# Shaping a minibinder against an exposed β-strand

An exposed β-strand offers backbone hydrogen bonds to any strand that lines up with it, but a partner must also suit the surrounding side chains. On this target, a PKD domain-containing protein from Agrococcus, those mix aromatic rings and aliphatic groups with charges of both signs. Nothing here has been assayed: all structures and effects on binding are computed predictions.

Target sequence: MITVRDVAQFQPSTSELIVEPNGWGIVNRPVNVFTDAEAHTSTGTVLGRPVTISWQPVSFTVDYGDGTVTSHTAPGHAWADGQPWAQTETSHVYTESGDYVVSASVEYSAVVHVGGTQVPVLGTVTIDTGDAAVSIYWVKTRLVRGDCIEFPLDPGCDAP

Starting binder, 75 residues: RKIDILEDGDYYHIEFYDGDDDDDDDDDDIPVKRYRFSKKEMKEYRKELIKKGLISDKTNFDDFLLTLLSYIMDR

The binder's first strand pairs with the target backbone from W138 to V144, while its second helix covers target W24, I26 and W85. Each step mutates the parent, meaning the best design so far.

## Step 1: D4->V and E7->R

With D4->V and E7->R, the complex is predicted to be about as stable as before. Binder V4 touches target R142 but gives up the salt bridge, while R7 trades a bridge to target R145 for one to D154. Gains and losses may cancel.

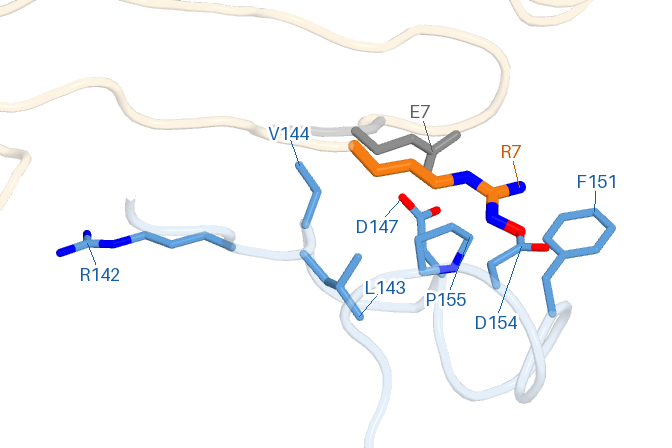
E7->R near target D147, F151 and D154, with the old side chain gray, the new one orange and target residues blue. In every panel, a dashed line is a polar contact in that particular model; the discussion ignores those that don't recur across predictions.

## Step 2: R1->Y and D20->E

The R1->Y, D20->E variant matches the parent in predicted binding. Tyrosine replaces the salt bridge to target D99 with a hydrogen bond and still lies against Y137, apparently an adequate substitute. Binder loop position 20 loses only a marginal contact with target S97.

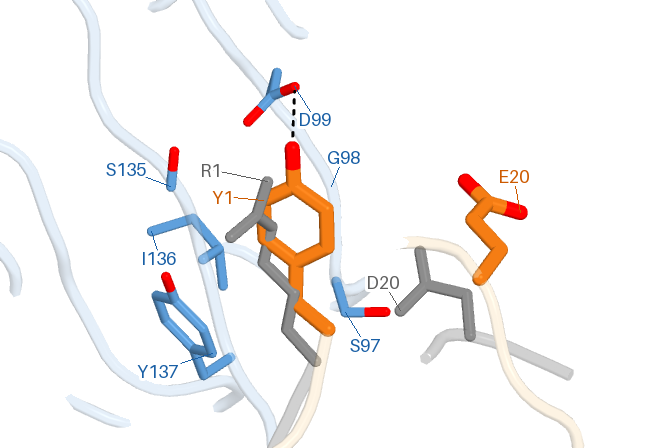
R1->Y and D20->E, with target S97, D99 and Y137.

## Step 3: R1->Q and E7->V

In silico, R1->Q with E7->V should leave affinity essentially unaltered. Salt bridges to target D99 and R145 disappear, but both positions keep their backbone hydrogen bonds, and valine meets target L143. The charges seem dispensable.

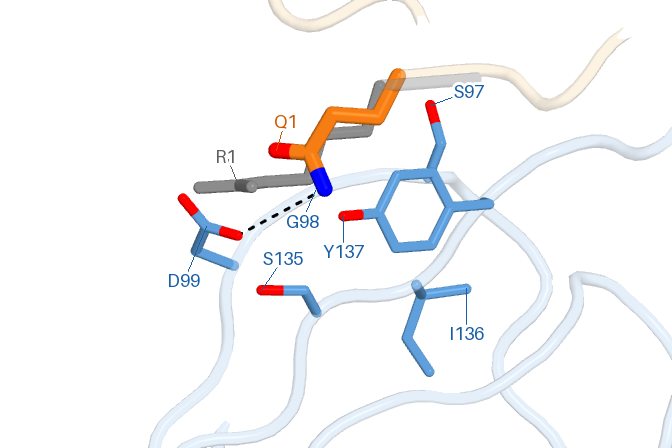
R1->Q beside target G98, D99 and Y137.

## Step 4: D4->Y and S56->N

Modelled with D4->Y and S56->N, the binder performs like the parent. Tyrosine rests against target K140 in place of the bridge to R142. Asparagine hydrogen-bonds to the target backbone at D81 and G82, where serine only grazes G82, without evident net benefit.

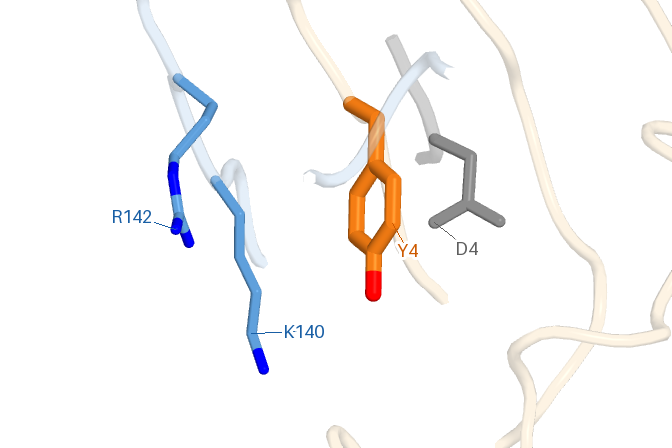
D4->Y with target K140 and R142.

## Step 5: G53->F and D74->V

Carrying G53->F and D74->V, the binder is expected to bind more weakly than the parent. Originally, loop residue G53 makes a backbone hydrogen bond with target G82, and helical D74 skims target N22. The variant cannot be placed reliably, so its contacts are unknown. The loop may need glycine's small size or flexibility, though either mutation could be responsible.

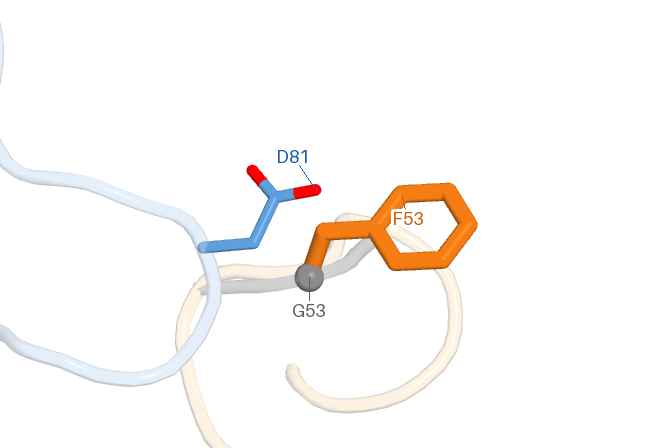
G53->F near target D81, with the variant laid onto the parent's pose.

## Step 6: I5->L and F16->V

If the binder acquires I5->L and F16->V, the modelled complex stays about as stable. The pose shifts: leucine keeps the backbone pairing and target T141 but loses V139. On the binder's second strand, valine still reaches target Y137, suggesting that a ring is unnecessary.

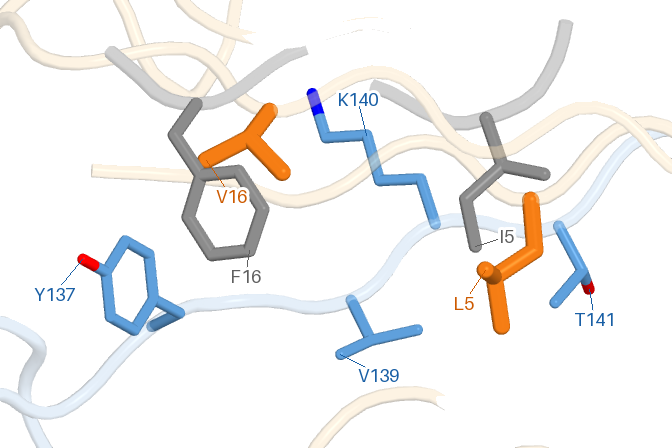
I5->L and F16->V, with target Y137, V139 and T141.

## Step 7: D20->I and L69->F

The D20->I, L69->F variant is a weaker predicted binder than the parent. In the parent, D20 lies at the fringe of target S97 and L69 sits against target W24. No dependable pose emerges for the variant, so contacts cannot explain the loss.

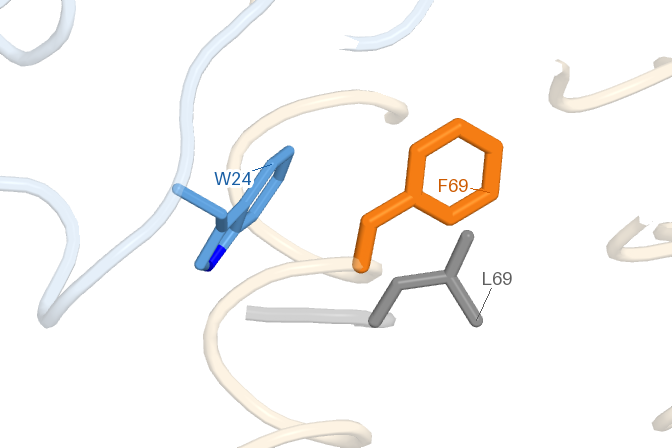
L69->F beside target W24.

## Step 8: S56->T and D62->H

By computation, S56->T with D62->H should make little difference to affinity. Threonine loses a faint contact with target G82, and histidine only brushes target R29 and V139, much as aspartate brushes R29. Both remain peripheral.

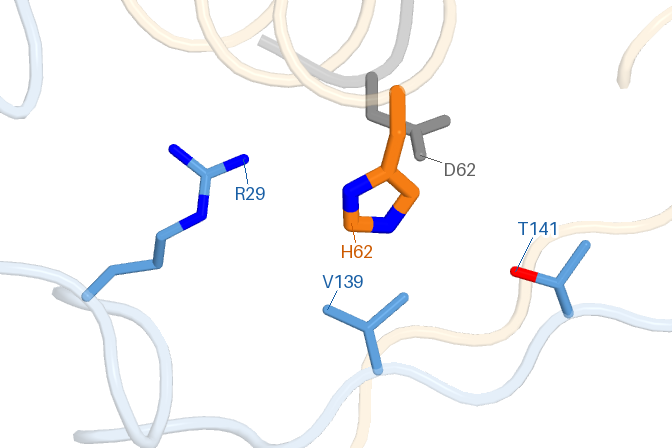
D62->H near target R29, V139 and T141.

## Step 9: R1->G and D63->E

With R1->G and D63->E, predicted performance is level with the parent's. Glycine loses arginine's side-chain contacts yet retains the backbone bond to target W138. Glutamate, like aspartate, pairs with target R29 and leans on W85, so the extra length seems tolerated.

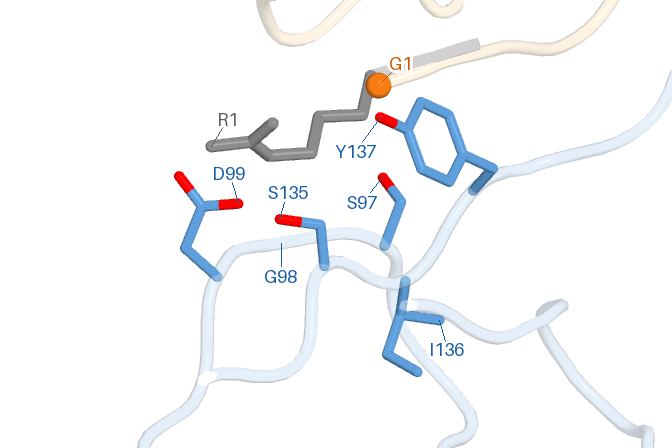
R1->G with target D99, S135 and Y137.

## Step 10: L6->D and Y17->D

Carrying L6->D and Y17->D, the design is expected to bind much like the parent. Binder D6 adds a salt bridge to leucine's contact with target R142, while position 17 loses its slight contact with target Y137. The cost of desolvating the ion pair may offset its attraction.

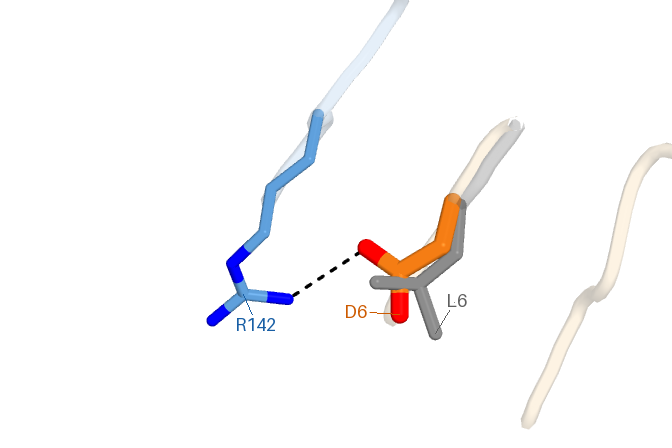
L6->D beside target R142, with the old binder laid onto the new pose.

## Step 11: R1->G and F16->L

Given R1->G and F16->L, the complex has about the same predicted stability. Glycine again keeps only the backbone bond to target W138, and leucine takes over phenylalanine's contact with Y137, consistent with an aliphatic group being sufficient there.

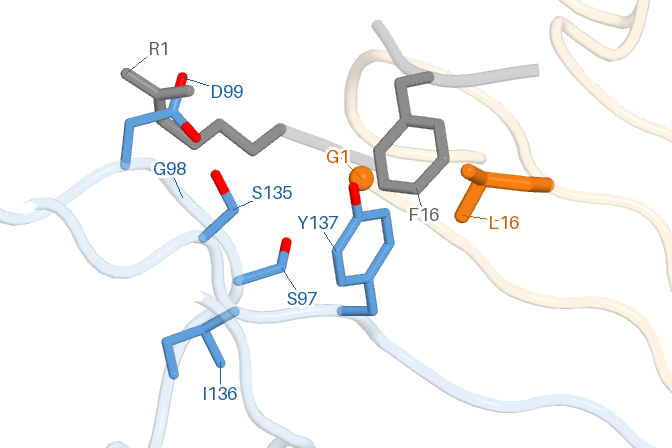
R1->G and F16->L, with target D99 and Y137.

## Step 12: I5->M and Y17->N

The I5->M, Y17->N variant resembles the parent in computed binding, but adopts a different pose. Methionine loses isoleucine's packing and strand pairing, while N17 forms a backbone bond with target W138. The rearrangement prevents a simple comparison of side chains.

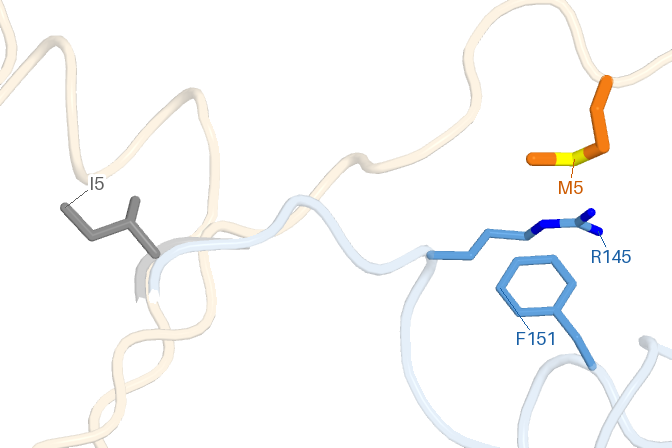
I5->M near target R145 and F151, with the old binder laid onto the new pose.

## Step 13: I5->V and Y12->L

In silico, I5->V with Y12->L should leave affinity about where it is. The shorter valine loses contact with target V139 and T141 but preserves the backbone bonds to K140 and R142, which may be enough. Neither residue at binder position 12 engages the target consistently.

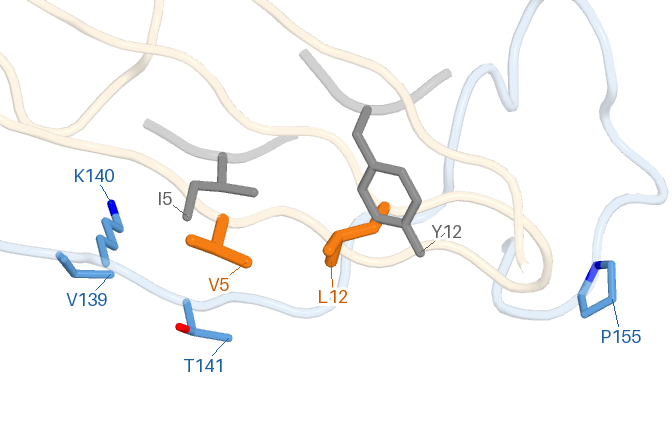
I5->V and Y12->L, with target V139, T141 and P155.

## Step 14: R1->A and L69->F

Modelled with R1->A and L69->F, the binder does about as well as the parent. The pose shifts, alanine moves to target V27, and backbone pairing is lost at target W138 but gained between binder D10 and target V144. F69 touches target W24 and V139, so phenylalanine can be accommodated and cannot simply be blamed for step 7.

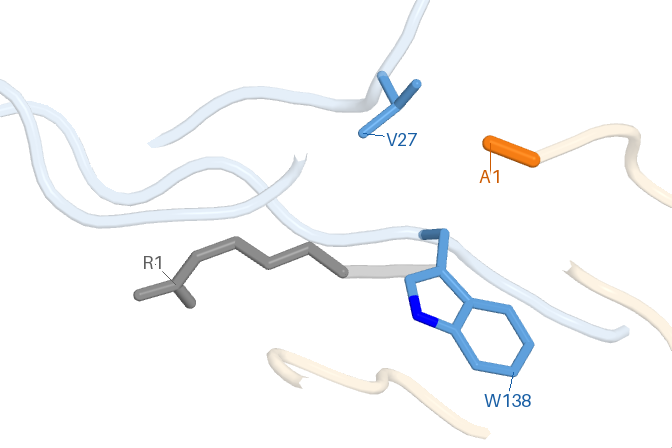
R1->A near target V27 and W138, with the old binder laid onto the new pose.

## Step 15: Y17->W and L66->V

Carrying Y17->W and L66->V, the design is expected to bind like the parent. Tryptophan stays at the margin of target Y137. Valine keeps leucine's contacts with target I26 and W85 and adds R29, so this patch seems to accept a smaller hydrophobic group.

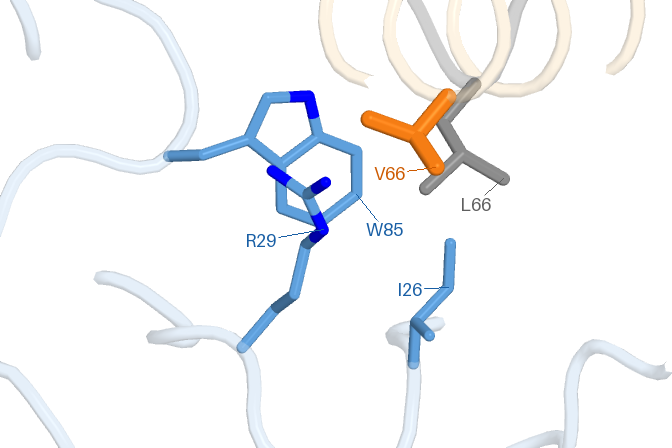
L66->V among target I26, R29 and W85, with the old binder laid onto the new pose.

## Step 16: D4->E and L6->Y

Once the binder acquires D4->E and L6->Y, the complex is predicted to be more stable. Glutamate lies along target K140, whereas aspartate bridges to R142, and tyrosine replaces leucine against R142. A flat ring may suit arginine's planar guanidinium group.

Elsewhere, binder Y12 now meets target V144 and hydrogen-bonds to the R145 backbone, and binder R46 bonds to the backbone of target E150. Neither mutation is tested alone, and both pass into the new parent.

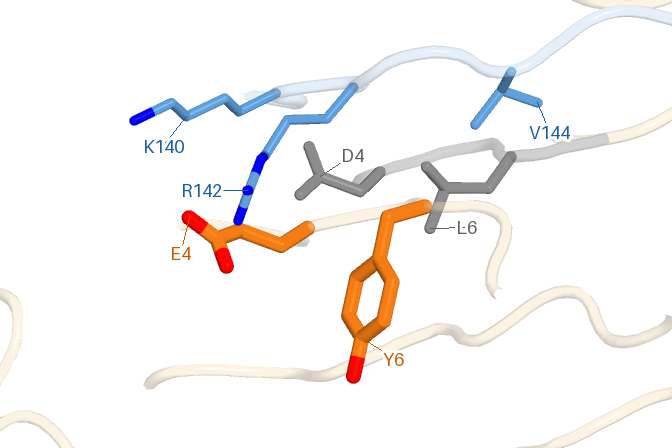
D4->E and L6->Y, with target K140, R142 and V144.

## Step 17: F16->I and D62->L

The F16->I, D62->L variant is predicted to bind far more strongly than its parent, and both mutations are kept. Isoleucine retains the contact with target Y137. Leucine, like aspartate, only skims target R29, and also brushes T141. Binder R1 gains a hydrogen bond to the target G98 backbone and binder D18 gains one to target Y137, while some contacts are lost, including binder I3 with target V139.

These modest changes do not explain so large a gain. Isoleucine favors strands and leucine favors helices, so the pair might steady the binder's fold, although strand-favoring valine at position 16 brings no gain alongside I5->L.

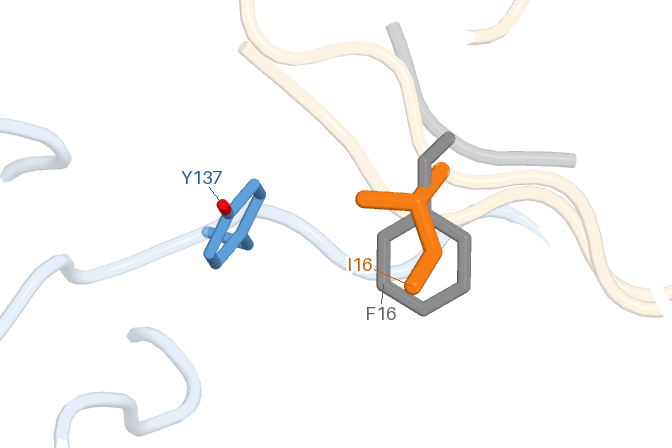
F16->I beside target Y137.

## The design with D4->E, L6->Y, F16->I and D62->L

The best design comes from step 17 and is predicted to bind far better than the start, with a confidently modelled interface.

Final sequence: RKIEIYEDGDYYHIEIYDGDDDDDDDDDDIPVKRYRFSKKEMKEYRKELIKKGLISDKTNFLDFLLTLLSYIMDR

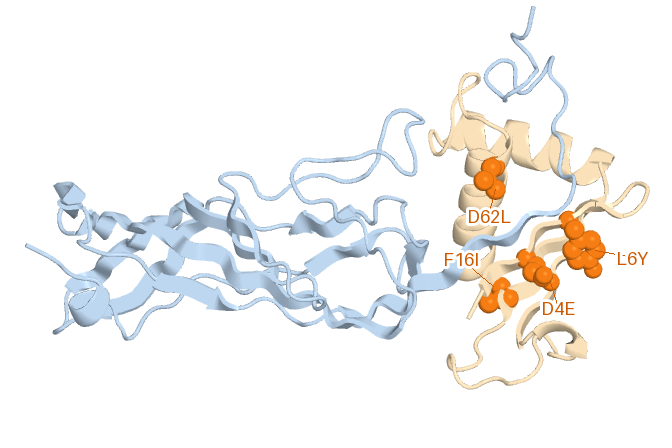
The final complex, with the target pale blue, the binder pale orange and the mutated side chains as orange spheres.

## What this target asks of a binder

The predictions favor backbone pairing of binder positions 1, 3 and 5 with target W138, K140 and R142, with wide side-chain freedom at position 1. The preferred combination places glutamate at 4, which touches target K140 and bridges to R142 in the final model, tyrosine at 6 against target R142, isoleucine at 16 against target Y137, and leucine at 62. These are supported as pairs, not individually.

On the binder's helix, hydrophobic L66, L69 and M73 cover target I26, W85 and W24, and an acid at 63 pairs with target R29. Binder Y12, R46, F61 and F64 extend the interface around target V144 and F151.

The predictions give little reason to add salt bridges for their own sake. They argue against the pairs G53->F with D74->V and D20->I with L69->F, each of which puts a bulky hydrophobic residue into a binder loop.